The target is a DUF1697 domain-containing protein from Polaribacter filamentus.

Target sequence: MFPVIAKTFLELERVVKSHPFPLENEKIIAFAFLNKISEIKEIEIRRLQGDKYKIDDDLIYLYCPSGFGSTKLTNNIIEKKLNVISTTRNLGTTLKLLQLVKA

Starting minibinder sequence: QRREGGLRTFRVEDEEGIIHILLSFEENPLSMVHEEPGEEPLILLFELPEGERLEDAASPDPDEPPSPEQLEFLRARMRQARRVAREIRARQ

Computed backbone of the complex, before any changes:
């Protein structure tokens, strides 16, 4: 069975409003949604080059000025380092999902 | 060629409600919003199998129809979305 992570509209809206980093560029802001609360509380990774993250239970806030094509904070690395299933959506996609509810 | 925008949406209505499908060809590809009258909308975030990408499984060209395999993949995910939505809403 394919893993799927479910959020209510309100949960997703709160995630967007609670993002701890500047929300100026939709292409460098993202959310990693985890299948469970991570027992590991830090991602052990080097040379982030200004890219930042904050783990909050079953969610990771991502801020990647280097761009998601270049960042070391990839979905695969998150899954391997934290031993979770993770799926990532950038801010633009997240906002589009919220917009679809209003239509 | 419009891969830079990267988003395609579909709206599917059935007897259990409305499913919006969002395909993101630039990042992680499959999300849905399930709406049912009287219920809070649910957003469903799917992960593709390791090494799979939407562009390998579906055309980003809006005029090109999906293959039968791509359609069955989407239908299976819609059934999963309905099942998960029923479970969550039954607990409310």
């Amino acid at each position: 069975m394919f893993p799927v992570i479910a959020k209510t509209f309100l949960e997703l809206e709160r995630v967007v409003k609670s993002h701890p980093f500047p929300l100026e560029n939709e292409k460098i802001i993202a959310f990693a949604f985890l299948n469970k609360i991570s027992e590991i509380k830090e991602i052990e990774i080097r040379r982030l080059q200004g890219d930042k993250y904050k783990i909050d239970d079953d969610l990771i806030y991502l801020y990647c000025p280097s761009g998601f094509g270049s960042t070391k904070l990839t979905n695969n690395i998150i899954e391997k380092k934290l031993n979770v299933i993770s799926t990532t959506r950038n801010l633009g996609t997240t906002l589009k999902l919220l917009q679809l509810v209003k239509a | 060629q419009r891969r830079e925008g990267g988003l395609r949406t579909f709206r599917v209505e059935d007897e259990e409600g409305i499913i919006h499908i969002l395909l993101s060809f630039e990042e992680n590809p499959l999300s849905m919003v399930h709406e049912e009258p009287g219920e809070e909308p649910l957003i469903l975030l799917f992960e593709l199998p390791e090494g799979e990408r939407l562009e390998d499984a579906a055309s980003p060209d809006p005029d090109e129809p999906p293959s039968p395999e791509q359609l069955e993949f989407l239908r299976a995910r819609m059934r999963q979305a309905r099942r998960v939505a029923r479970e969550i809403r039954a607990r409310q």

Every structure and binding outcome described here comes from computation, and none from experiment.

The first step was E26R, a charge reversal at a binder loop glutamate that had no stable contact with the target. Computed binding was essentially unchanged, and the starting design remained the parent. The arginine found no lasting partner either, which probably explains why the charge mattered so little.

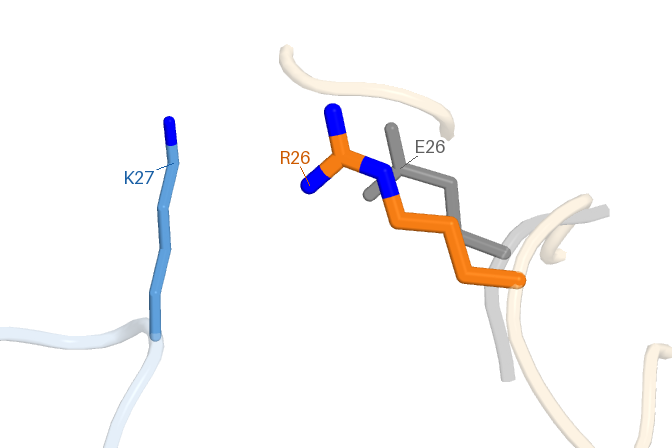
The E26R replacement near the target's Lys27, with the old side chain in gray, the new one in orange and target residues in blue. Only one of the repeated predictions is pictured each time, with dashes for its possible hydrogen bonds; some don't hold up in repeat predictions, and the text doesn't count them.

Next came N28S, in the binder's fourth strand, where Asn28 only grazed the target's Thr88 and Arg89. The variant ranked level with the parent and was not kept. Serine made no persistent contact, so the asparagine's marginal contacts had apparently contributed little.

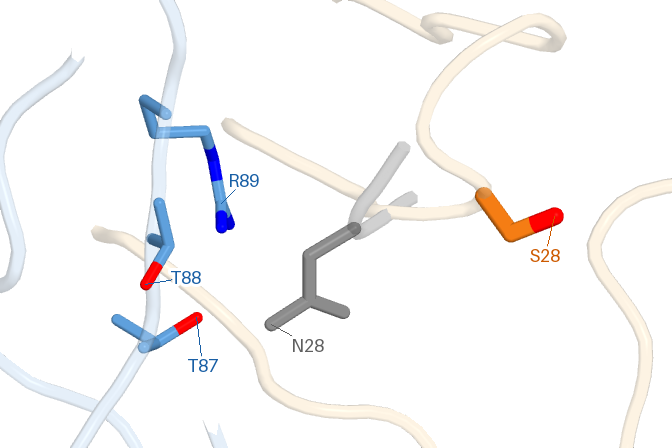
N28S beside the target's Thr87, Thr88 and Arg89.

H20S and L44F were made together. His20, in the binder's third strand, rested against the target's Leu100, while Leu44, in the fifth, lay on its Val4 and Ala6. The pair ranked higher and became the parent. Both new residues kept the same partners, and the binder's Phe46 gained contact with the target's Phe2. A broad aromatic ring may cover the small nonpolar side chains of Val4 and Ala6 more fully than leucine, but neither replacement was tested alone.

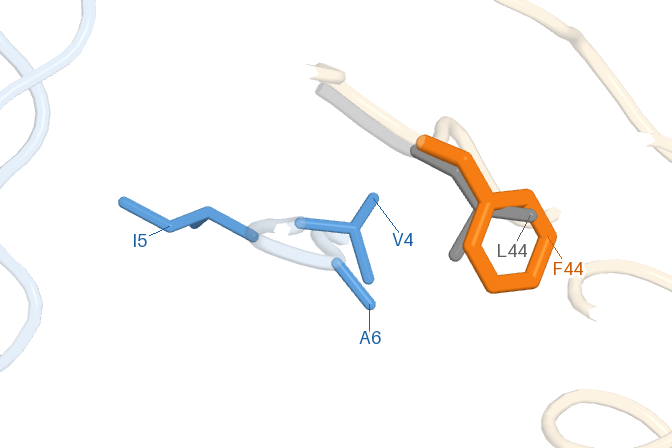
L44F with the target's Val4, Ile5 and Ala6.

The following step combined L22Y with A76R. The binder's Leu22, in the third strand, sat against Lys96 and Leu97 of a target helix, and its helical Ala76 touched the target's Phe2. Computed binding went down. Tyr22 extended its reach to the target's Thr93 and Leu100, whereas Arg76 lost touch with Phe2. The ring may have fitted poorly despite its wider contact, or the long, charged arginine may have been a poor neighbour for Phe2.

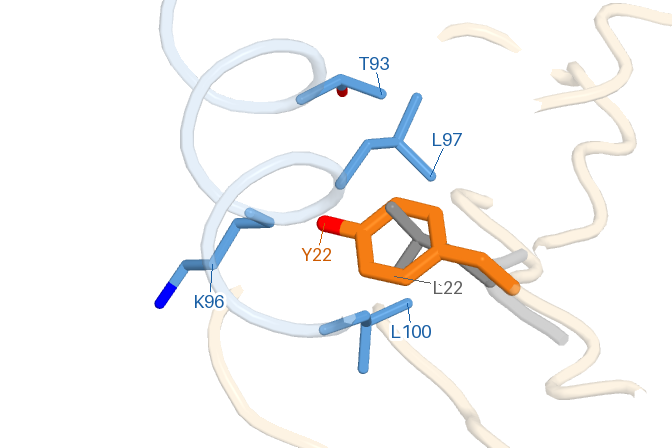
L22Y among the target's Thr93, Lys96, Leu97 and Leu100.

L22V was then paired with E26R. Leu22 again lay on the target's Lys96 and Leu97, and in this parent the binder's Glu26 formed a salt bridge with the target's Lys27. The combination was expected to reduce affinity. The shorter valine reached only Leu97, the salt bridge disappeared, and the binder's Glu27 lost contacts with the target's Arg89 and Asn90. Either replacement could have been responsible, since E26R had been neutral only in a design without that bridge.

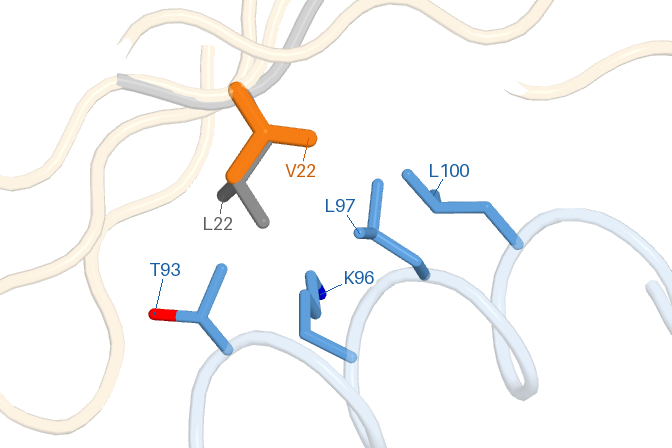
L22V facing the target's Thr93, Lys96, Leu97 and Leu100.

R2S, in the binder's first strand, and P65E, in a loop, replaced residues that had no regular partner on the target. This variant ranked lower. Neither new side chain engaged the target, but a salt bridge between the binder's Glu4 and the target's Lys96 was lost. The effect was presumably indirect, perhaps through altered charge or backbone flexibility.

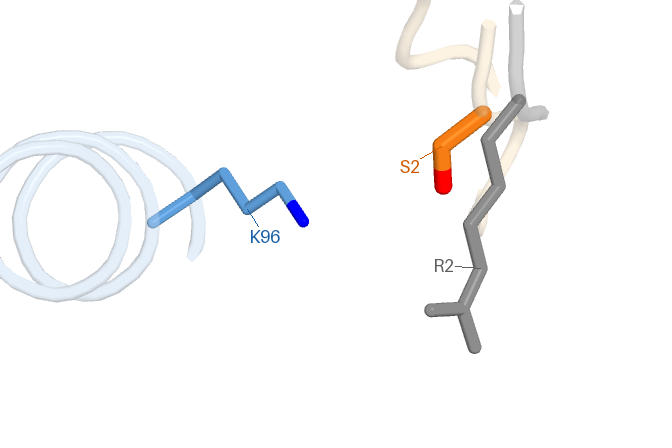
R2S and the target's Lys96.

With E39R, the charge was reversed at another binder loop position that made no sustained contact. Computed binding fell. Arg39 also stayed clear of the target, while the binder's Phe46 lost its contact with the target's Phe2. Nothing at the replaced position itself explained the result.

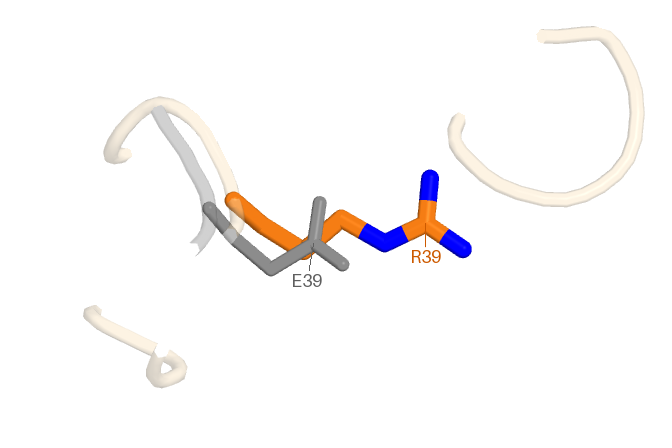
E39R, with no target residue close enough to be drawn.

Two binder loop glutamates were changed in E27L and E47N. Glu27 lay against the target's Arg89 and Asn90 and hydrogen-bonded to Asn90 and Thr93. Glu47 touched the target's Thr87 and shared a backbone hydrogen bond with its Pro3. The result ranked below the parent. Asn47 preserved both contacts and added hydrogen bonds to the target's Glu79 and Ser86. Leu27 settled against the target's Phe68, Thr88, Arg89 and Asn90 but could not supply the carboxylate's hydrogen bonds, and the neighbouring salt bridge from Glu26 was lost. Those polar losses were a plausible cause, although the replacements were not separated.

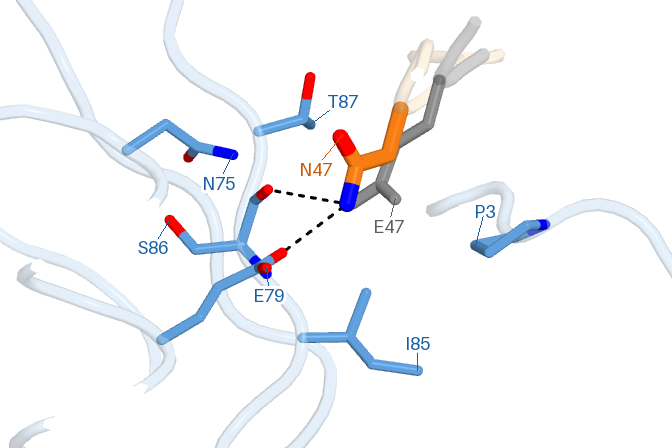
E47N with the target's Pro3, Asn75, Glu79, Ile85, Ser86 and Thr87.

S24L and E40T followed. Ser24, in the binder's third strand, merely brushed the target's Thr93. Glu40, in a loop, lay against the target's Thr8 and Leu10, with hydrogen bonds to Thr8 and the backbone of Leu10. Together the replacements were expected to reduce affinity. Neither new residue held a contact, and the binder's Leu23 took over the helix contacts of Ser20 and Leu22, suggesting that the strand had shifted. Both that shift and the missing hydrogen bonds may have contributed.

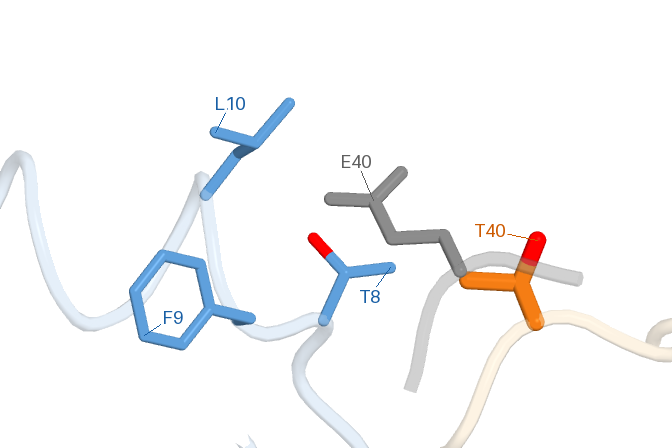
E40T near the target's Thr8, Phe9 and Leu10.

Another step joined R11Q with E40W. Arg11, in the binder's second strand, had only a glancing contact with the target's Lys102, while Glu40 was bonded to the target's Thr8 and Leu10 as before. Computed binding declined. Neither glutamine nor tryptophan kept hold of the target. Glu40 had more to lose and was the likelier source of the drop, since an indole cannot accept hydrogen bonds as a carboxylate does.

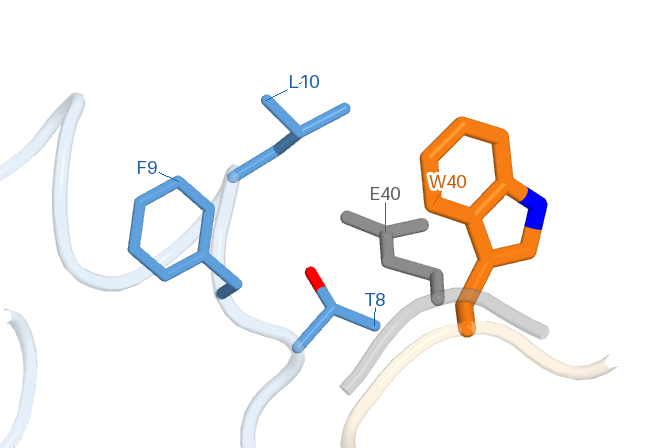
E40W alongside the target's Thr8, Phe9 and Leu10.

In E35F, an aromatic ring replaced a glutamate of the binder's fourth strand that leaned on the target's Val101. The design ranked lower. Phe35 still touched Val101, as did the binder's Val33 and Ile43, but Ser20 lost the target's Leu100, and both Glu4 and Leu22 lost its Lys96. The ring suited valine chemically, yet it may have disturbed the way the binder's strands met this helix.

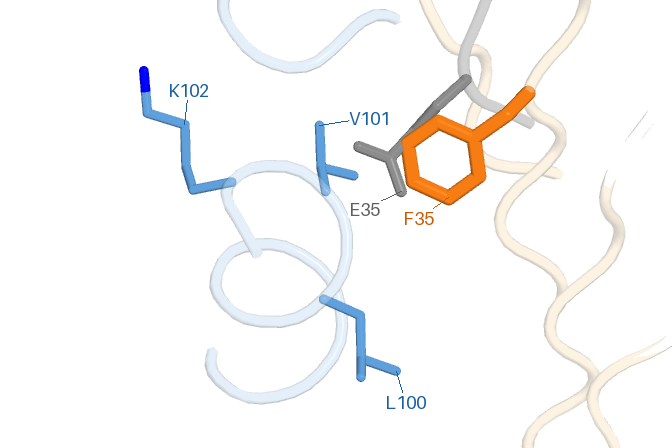
E35F with the target's Leu100, Val101 and Lys102.

L45Y altered the binder's fifth strand, where Leu45 made a backbone hydrogen bond with the target's Ile5 and nestled against its Phe33 and Arg89. The replacement was expected to reduce affinity. Tyrosine retained these contacts and also reached the target's Lys7, Leu12, Thr87 and Leu97. Its ring may have crowded a space better suited to leucine, or buried its hydroxyl without a partner. Touching more residues evidently did not ensure a better fit.

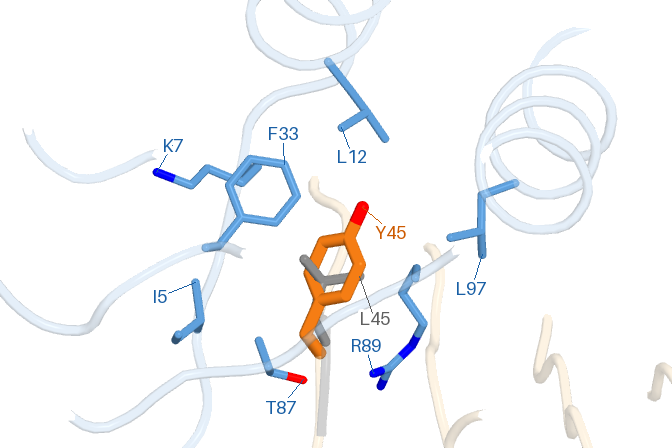
L45Y surrounded by the target's Ile5, Lys7, Leu12, Phe33, Thr87, Arg89 and Leu97.

At the adjacent binder position, F46W enlarged a ring that rested on the target's Phe2 and Val4, in a residue whose backbone was hydrogen-bonded to the target's Arg89. Computed binding held about steady, and the parent was retained. Trp46 kept Val4 and Arg89 and added a backbone hydrogen bond to the target's Thr87. However, it lost Phe2, and the binder's Glu47 lost its bond to the target's Pro3, so gains and losses may have cancelled.

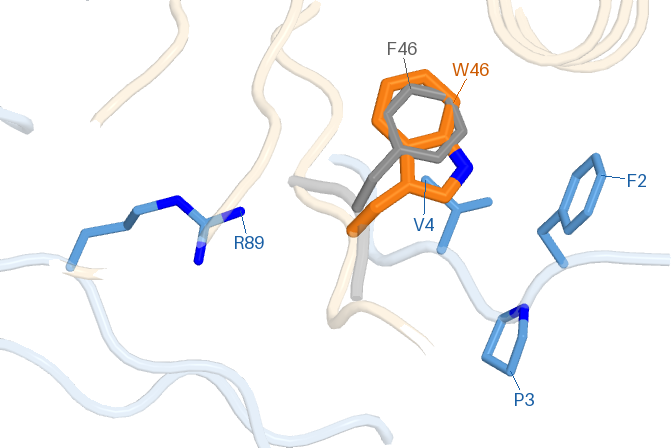
F46W with the target's Phe2, Pro3, Val4 and Arg89.

E40K changed only the binder glutamate that bonded to the target's Thr8 and Leu10. It ranked lower than the parent. Lysine made no lasting contact, and the backbone hydrogen bond between the binder's Pro41 and the target's Phe9 also disappeared. Threonine, tryptophan and lysine had now all failed to engage this site, suggesting that glutamate's reach and its ability to accept hydrogen bonds helped secure the loop.

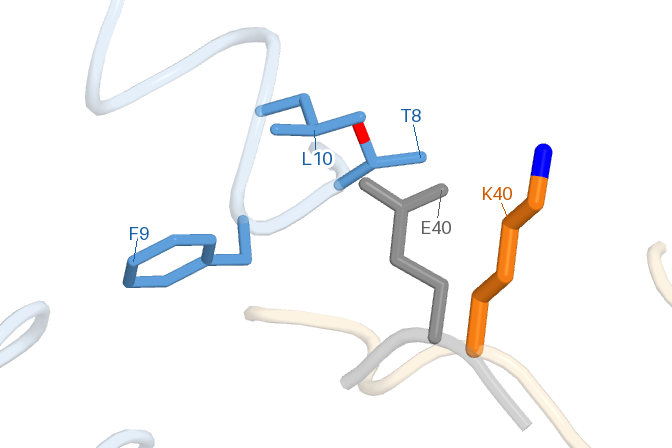
E40K near the target's Thr8, Phe9 and Leu10.

R77Q shortened and neutralized a residue of the binder's helix that lay against the target's Phe2. Computed binding went down. Gln77 still touched Phe2, but the binder's Phe46 no longer did, and its Pro29 parted from the target's Arg89. New hydrogen bonds to the target's Asn75 and Asn76 did not compensate. Arginine's long chain and flat, charged tip may have provided better cover for the aromatic ring.

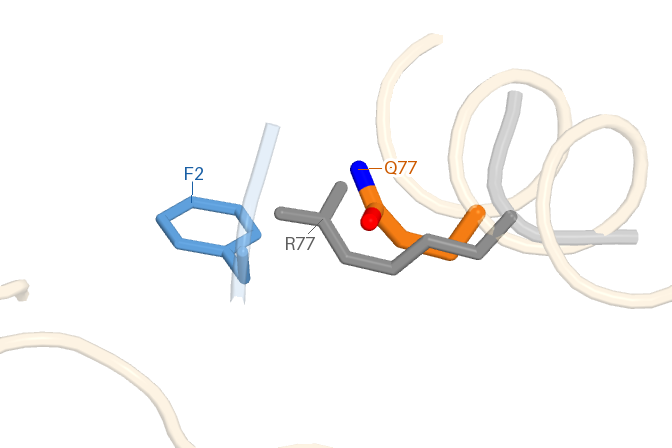
R77Q beside the target's Phe2.

P29T replaced a proline in the binder's fourth strand that rested on the target's Arg89. This replacement was expected to enhance affinity, and it was carried forward. Thr29 touched the same arginine, so the contacts did not explain the gain. Threonine favors strands and restores the backbone NH that proline lacks, which may have steadied the segment where the binder's Leu30 and Ser31 hydrogen-bond to Arg89.

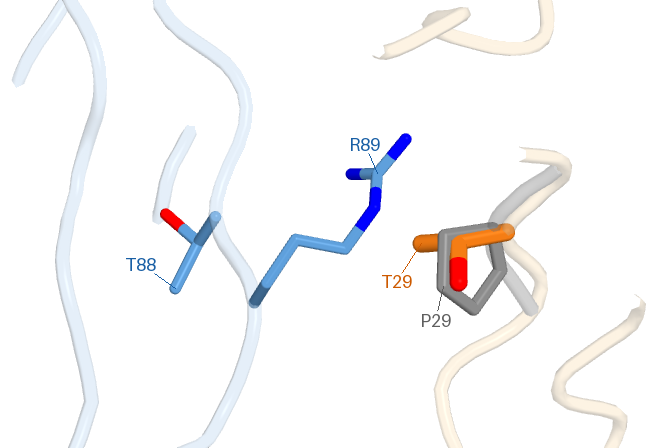
P29T with the target's Thr88 and Arg89.

The best design therefore carried H20S, P29T and L44F. It ranked far higher than the starting design, and its interface was predicted with confidence.

Final minibinder sequence: QRREGGLRTFRVEDEEGIISILLSFEENTLSMVHEEPGEEPLIFLFELPEGERLEDAASPDPDEPPSPEQLEFLRARMRQARRVAREIRARQ

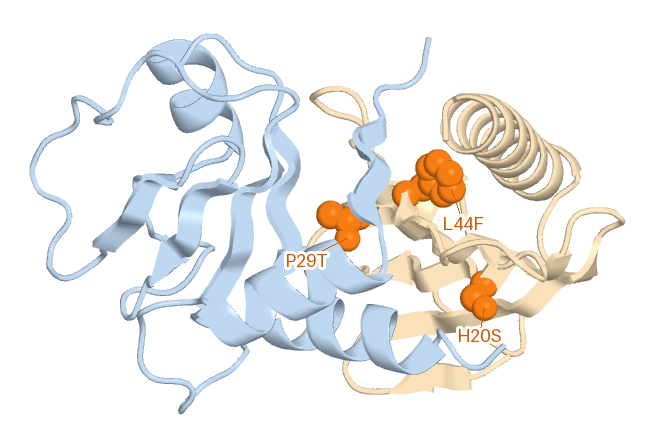
The whole final complex, with the target in pale blue, the binder in pale orange and the side chains that differ from the start as orange spheres.

For this target, the predictions favored a binder strand paired with the target's N-terminal strand, with backbone hydrogen bonds from binder positions 41, 43, 45 and 47 to the target's Phe9, Lys7, Ile5 and Pro3. The side chains along it were best kept nonpolar and closely fitted: isoleucine at 43, leucine rather than tyrosine at 45, and an aromatic ring at 46. Phenylalanine at 44, over the target's Val4 and Ala6, was favored in combination with serine at 20.

Around that strand, the models preferred the binder's Glu40 beside the target's Thr8 and Leu10, and Thr29 against its Arg89. The binder's Arg77, Phe46, Pro49 and Phe73 covered the target's Phe2. With less certainty, since they were changed only in pairs or without effect, the predictions also supported keeping the binder's Leu22 against the target's Lys96 and Leu97, and its acidic Glu26 and Glu27 facing the target's Lys27, Asn90 and Thr93. They argued against losing Glu40, shortening Arg77 to glutamine, placing tyrosine at 45 or phenylalanine at 35, and assuming that a residue without target contacts could be changed freely.